# A minibinder against a Flavobacteriales DUF3822 protein

An arginine sits on a helix at the binding site of the target, a DUF3822 domain-containing protein from Flavobacteriales. Like any arginine, it has a charged tip on a hydrocarbon stem. The site also takes in several strands and a helical patch rich in nonpolar side chains.

Target sequence: MVTGETEFCAFEGTLLIGWDGERVHWIAVDGDGIAECGVDSEIGQVTALSHRFSSASSVKLSLLRPVCSLMPVAVIDGIESHVLNLQHGPQDQALTHRTFVSDRLGEGLALIEAGHFGSEDFLLKAFPLGQWMSSTLAAIESGMKNARVGGWEHTVRVDVARSRALMMRFDTEALRWCSVTEDLAGDGILYHVVNSFHREGLDPAAAPCRVVFSGGIDKSTPIFQQFERFFDAVELESSQADLAESALLMHLLK

The binder has 63 residues, with two helices joined by a loop.

Starting sequence: FKPTKEQEKELEERAEIAKYWFTFQHFFSPLISKDATDEESDKWVDERVEKYKKIYIKEVFEK

Predicted starting complex, target first:
Amino acid sequence: MVTGETEFCAFEGTLLIGWDGERVHWIAVDGDGIAECGVDSEIGQVTALSHRFSSASSVKLSLLRPVCSLMPVAVIDGIESHVLNLQHGPQDQALTHRTFVSDRLGEGLALIEAGHFGSEDFLLKAFPLGQWMSSTLAAIESGMKNARVGGWEHTVRVDVARSRALMMRFDTEALRWCSVTEDLAGDGILYHVVNSFHREGLDPAAAPCRVVFSGGIDKSTPIFQQFERFFDAVELESSQADLAESALLMHLLK
Amino acid sequence: FKPTKEQEKELEERAEIAKYWFTFQHFFSPLISKDATDEESDKWVDERVEKYKKIYIKEVFEK
């Protein structure tokens, strides 16, 4: 060790951790931006991660693209534990749920997420002081903020991962539609986006619409090119391709 | 258990709000196909609204 002081300047920023049910995604962020990131396929690596980032000033824990429901608090008050089954049918494998409330989407809305059958307990053990948050809700809030100031009558956001896509549509005032789909082949994502317009009696070709992609997608991806043929304004949100599916976690920094 | 008239009015008002959210916000629902007709989708929503009412009566009004 030439100086030793470099090793003693341990990471003091924010550690973002996402569990997708298979892999642990992580991003270490400080005042200079992303210091480091990674994806670990073995749960045993989480203990090493907790030691490596033991000096983090903040740790934020999240599920990535879980089964969830979004409903007004006033509508579901007293029945929160039933909401996932109401919308998605039996969730017998989901032994826990977490409720996150937002006042940034209009009147009080709750997002209710299913846990992964206890598989996320290893994160709580490794990061006992970590703050449990919803990256899904954070992404929706970021999307609403951008839609309010973006100058587009309609804004569509699509976050693409390996087996799921999170889709959102906004007008200038409110979130109008949000869904997670596993229908990633062919025109599946485009179909759902267009259908969300049609179910409100809207023609997506008749009004200005901005489409923003994020996640594990780039301009050469067939889905992106498919949207470019349908919509006039299609863009990628991030130029940091190495974040890919982990990029959803970046919304938690707000 | 039989709800009062006031409870029934409250339930119907809340159910109409829930119906709106079931209709226009789907979060990963394996119970509805992208190939569903408008009529099949409307039926799916109506079934969820009826389940919502039953659960609300049991968990809120009866407790």

All structures and binding effects here are computed, not measured. Each mutant is built on the parent sequence, meaning the best design so far, and compared with it.

## Helix 1 and the connecting loop

Ala18Val — predicted call: better. On binder helix 1, alanine only grazes target Met71 and Val75, whereas valine rests against Val75. Its extra methyl groups probably fill space on this nonpolar surface. Although the binder's loop loses some contacts, Val18 enters the parent sequence.

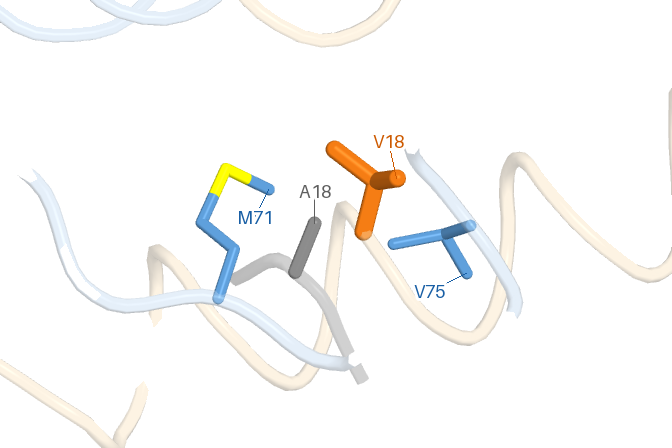
Ala18Val beside target Met71 and Val75, with the old side chain gray, the new one orange and target residues blue. These views use one predicted model apiece and draw its polar contacts as dashes; only those that persist from model to model count as bonds in the text.

The predicted outcome of His26Tyr with Ser33Pro is a loss of binding to the target. Binder His26 hydrogen-bonds to target Arg199 and lies against it, while tyrosine merely brushes target Ser179, and the pose shifts. Loop position 33 has little contact before or after. Losing the arginine contact may be the cost, but the two changes cannot be separated, and neither is kept.

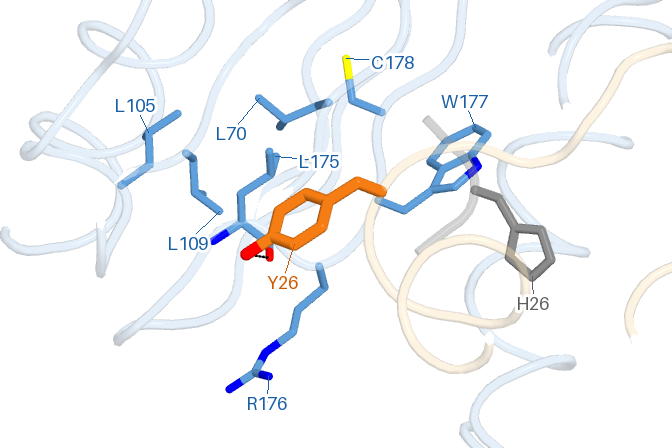
His26Tyr, with the old binder laid onto the new pose, near target Leu70, Leu109 and Leu175 to Cys178.

With Phe22Val, modelled binding weakens. The binder's ring spans target Met71, Leu86 and Gln87, but valine scarcely reaches Met71 and Gln87. It appears too short to cover this patch, so Phe22 stays.

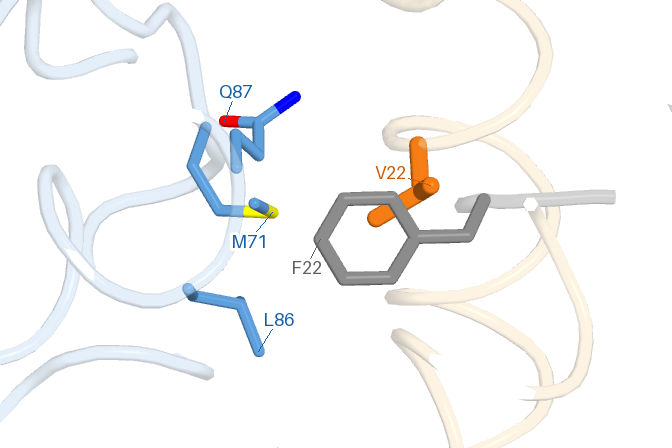
Phe22Val beside target Met71, Leu86 and Gln87.

Computed for Arg14Trp with Pro30Asn: weaker binding to the target. Binder Arg14 hydrogen-bonds to the backbone of target Ala74. Tryptophan bonds to the target's Val75 backbone instead and covers Val75 and Ile79, while binder Tyr52 loses its packing against Val75, suggesting competition for that surface. In the loop, asparagine gives up proline's faint contact with target Gln87 and His88. Either change could be responsible, and both are dropped.

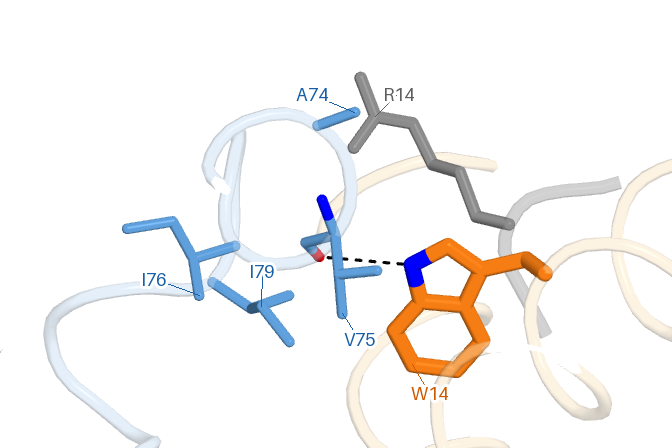
Arg14Trp beside target Ala74, Val75, Ile76 and Ile79.

His26Ala — predicted call: worse. Alanine gives up the histidine's contacts with target Arg199 and forms a backbone hydrogen bond with target Cys178 as the pose shifts. As with tyrosine, losing the arginine contact is a plausible cause. His26 stays.

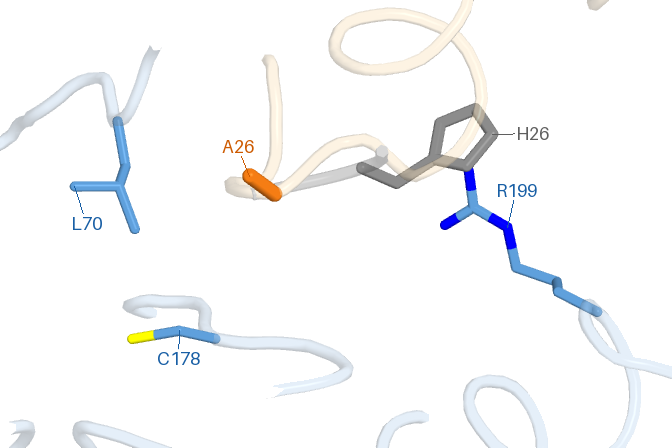
His26Ala with target Leu70, Cys178 and Arg199.

## The target's strand edge and Arg199

The predicted outcome of Phe24Ile with Phe27Gly is a gain in binding to the target. Before the changes, binder Phe24 has no lasting contact, and Phe27 covers target Leu70 and Leu175 through Cys178. Afterwards the pose shifts: Ile24 lies against target Leu175 and Arg176 and pairs backbone to backbone with Cys178, while Gly27 just skims target Ser179 and Val180. Binder Tyr20 and Gln25 gain hydrogen bonds to the backbones of target Leu175 and Leu70, respectively. Removing the ring at 27 may let helix 1 settle along the strand. Both changes carry forward.

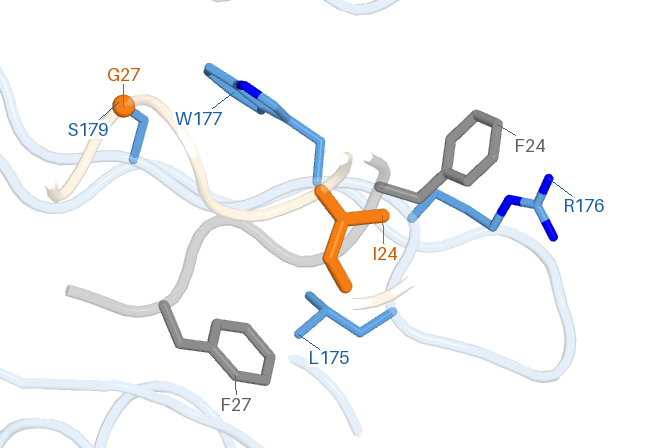
Phe27Gly and Phe24Ile, with the old binder laid onto the new pose, beside target Leu175, Arg176, Trp177 and Ser179.

With Ser41Ile, predicted binding improves. On binder helix 2, serine's hydrogen bond to target Arg199 gives way to isoleucine packing against the same residue. Covering the arginine's stem may be worth more than a polar bond that competes with water. Binder Gln25 also gains a hydrogen bond to target Gln87. Ile41 joins the parent sequence.

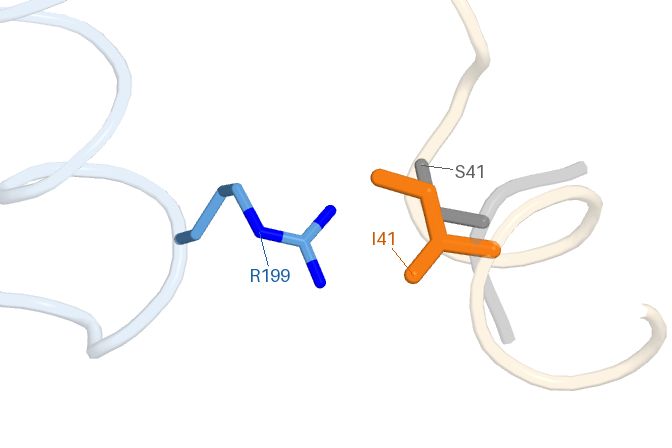
Ser41Ile beside target Arg199.

Computed for Ile24Leu with Phe28Asn: far weaker binding to the target. Binder Leu24 touches target Arg176 and Trp177 but lacks the backbone bond to Cys178. Binder Phe28, at the end of helix 1, covers target Cys68, Leu166, Cys178, Ser179 and Val180; asparagine trades most of that for hydrogen bonds to Ser179 and Val180. These bonds apparently cannot repay the combined loss of nonpolar cover and backbone pairing. Neither change is kept.

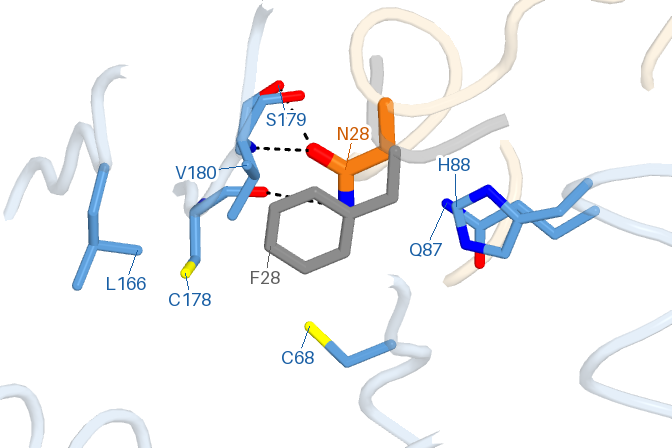
Phe28Asn among target Cys68, Leu166, Cys178, Ser179 and Val180.

Ile41Trp — predicted call: worse. Tryptophan still leans on target Arg199, but binder Gln25 loses its hydrogen bonds and packing with target Gln87. The bulky ring may disturb how the binder sits, so Ile41 stays.

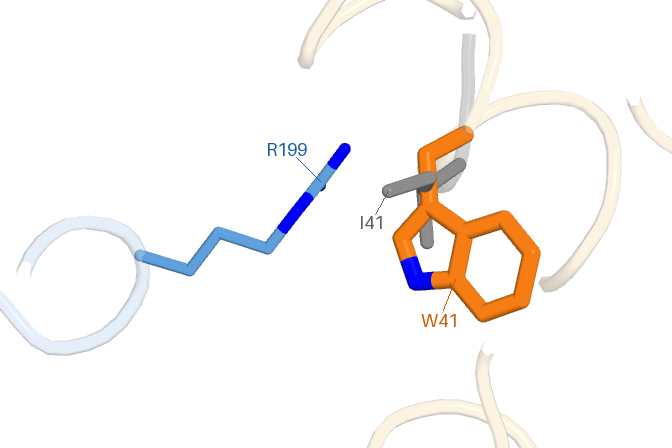
Ile41Trp beside target Arg199.

## Helix 2 beside target Ile79

The predicted outcome of Tyr56Val is a gain in binding to the target. Both side chains, near the end of binder helix 2, make only glancing contact with target Ile79, so the contacts do not explain the result. Val56 carries forward.

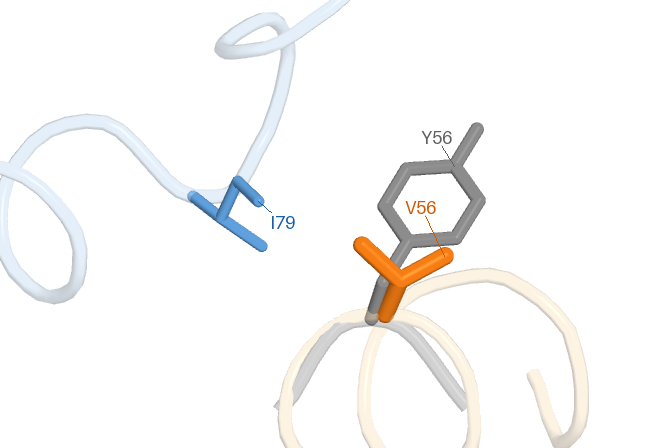
Tyr56Val near target Ile79.

With Glu59Gln, modelled binding holds steady. Either side chain lies against target Ile79 and His82, suggesting that the negative charge matters little here. The parent sequence keeps Glu59.

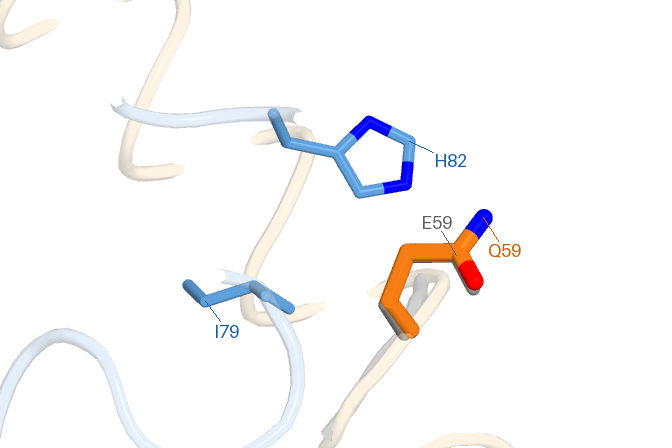
Glu59Gln beside target Ile79 and His82.

## Helix 1 and the loop along the strands

Computed for Phe28Leu: essentially unaltered binding to the target. Leucine keeps contact with target Cys178, Ser179 and Val180 but no longer reaches Cys68 or Leu166, and binder Gly27 gains a backbone hydrogen bond to target Ser179. A sizeable nonpolar side chain seems sufficient, even without a ring. Phe28 stays.

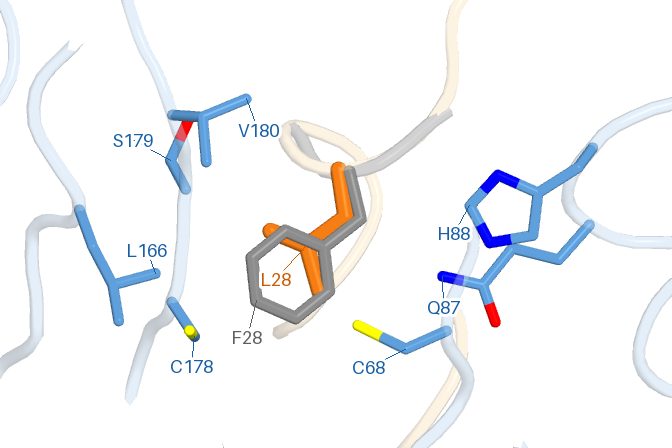
Phe28Leu among target Cys68, Leu166, Cys178, Ser179 and Val180.

Phe22Leu with Gln25Ser — predicted call: no real difference. Binder Leu22 still sits against target Met71 and Gln87, which valine hardly reaches. Binder Ser25 keeps a backbone hydrogen bond to target Gln87 but loses glutamine's other contacts with Gln87 and Leu70, which seem dispensable in this pairing. Neither change is adopted.

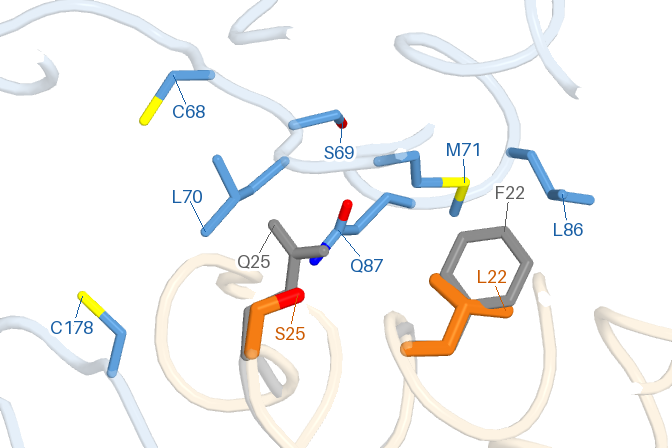
Gln25Ser and Phe22Leu beside target Leu70, Met71, Leu86 and Gln87.

The predicted outcome of Thr23Tyr is no real change in binding to the target. Both side chains only graze target Arg199, so the ring adds little. Elsewhere, binder Asp38 loses its salt bridge to that arginine, and binder Gly27 gains a backbone bond to target Ser179. Thr23 stays.

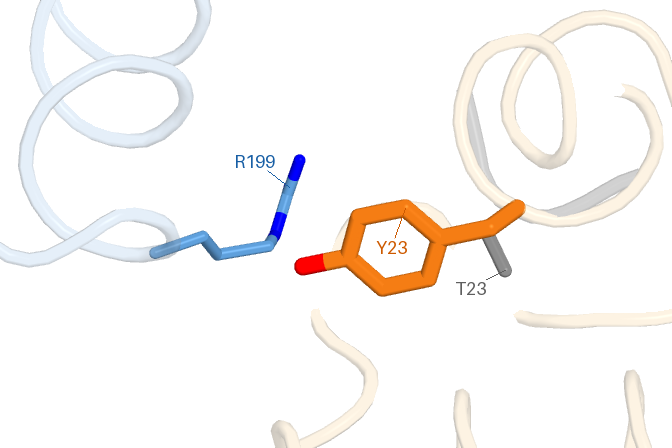
Thr23Tyr near target Arg199.

With Ile24Phe, predicted binding weakens. Phenylalanine keeps the backbone bond to target Cys178 but rests on target Glu200 instead of Leu175 and Arg176. This reversal isolates position 24: with Gly27 present, isoleucine contributes in its own right, probably by fitting the strand better. Ile24 stays.

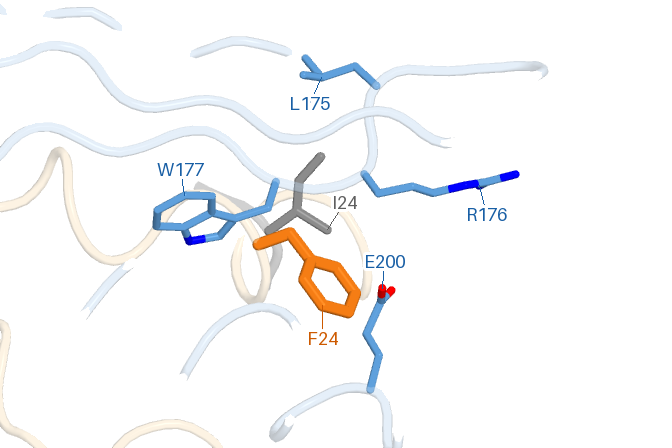
Ile24Phe with target Leu175, Arg176, Trp177 and Glu200.

Computed for Lys34Arg: about the same binding to the target. In the binder's loop, both residues contact target Val180 and Thr181. Arginine adds a hydrogen bond to the Val180 backbone and reaches target His192, without evident benefit. Lys34 stays.

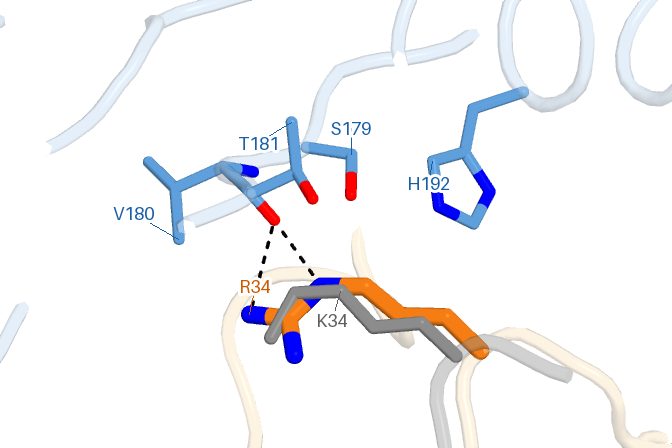
Lys34Arg beside target Ser179, Val180, Thr181 and His192.

## The target's helical patch

Phe22Ser with Tyr52Glu — predicted call: worse. Serine retains only a faint touch on target Met71. On binder helix 2, Tyr52 hydrogen-bonds to the backbone of target Val75 and covers Val75, Ile79 and Val83; glutamate loses that bond and brings a charge against target Ile79 and Leu86. Both changes plausibly suit this nonpolar surface poorly, though their shares are unknown. Both are dropped.

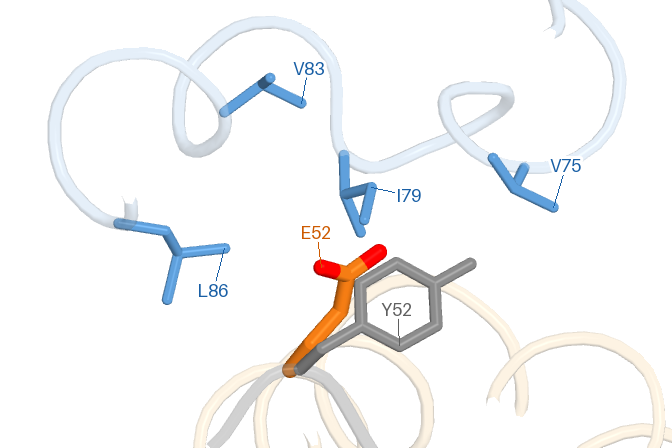
Tyr52Glu among target Val75, Ile79, Val83 and Leu86.

The predicted outcome of Ile55Thr is no real change in binding to the target. Threonine keeps the isoleucine's contacts with target Ile79 and His82 but loses Leu86. This helix 2 position seems to tolerate a smaller, more polar residue. The parent sequence keeps Ile55.

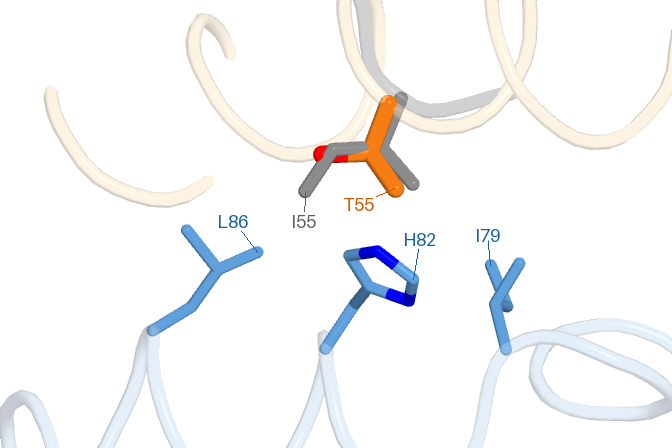
Ile55Thr beside target Ile79, His82 and Leu86.

## The whole interface

The best design carries Ala18Val, Phe24Ile, Phe27Gly, Ser41Ile and Tyr56Val. It is predicted to bind far better than the starting design, and its interface is modelled with confidence.

Final sequence: FKPTKEQEKELEERAEIVKYWFTIQHGFSPLISKDATDEEIDKWVDERVEKYKKIVIKEVFEK

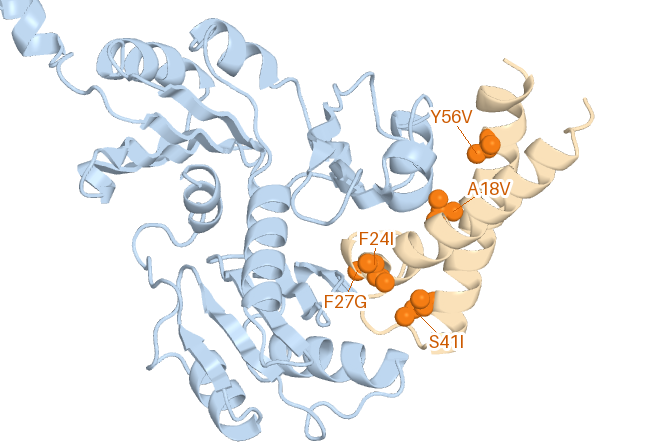
The whole final complex, with the target pale blue, the binder pale orange and side chains that differ from the start as orange spheres.

The predictions favor a binder whose first helix lays well-sized nonpolar side chains across the site. Valine at 18 covers target Met71 and Val75, and phenylalanine at 22 covers target Met71, Leu86 and Gln87, with leucine tolerated there alongside Ser25. Along the strand, they favor Ile24 paired with Gly27, a backbone hydrogen bond from position 24 to target Cys178, and phenylalanine or leucine at 28. Binder Trp21 also makes broad contact, although no mutant tests it.

On helix 2, they favor isoleucine at 41 against target Arg199 over either serine or tryptophan, and valine over tyrosine at 56, for reasons the contacts leave open. Binder Arg14 and Tyr52 bond to the target's backbone and look worth keeping, though each is tested only in a double mutant. His26 is preferred in the earlier pose, the only one in which it is varied. Binder positions 23, 34, 55 and 59 tolerate the changes tried.

The predictions argue against short side chains at 22, phenylalanine at 24, a bulky ring at 41 and, most strongly, Leu24 combined with a polar Asn28. On this target, they give little reason to trade well-fitted nonpolar contact for extra hydrogen bonds.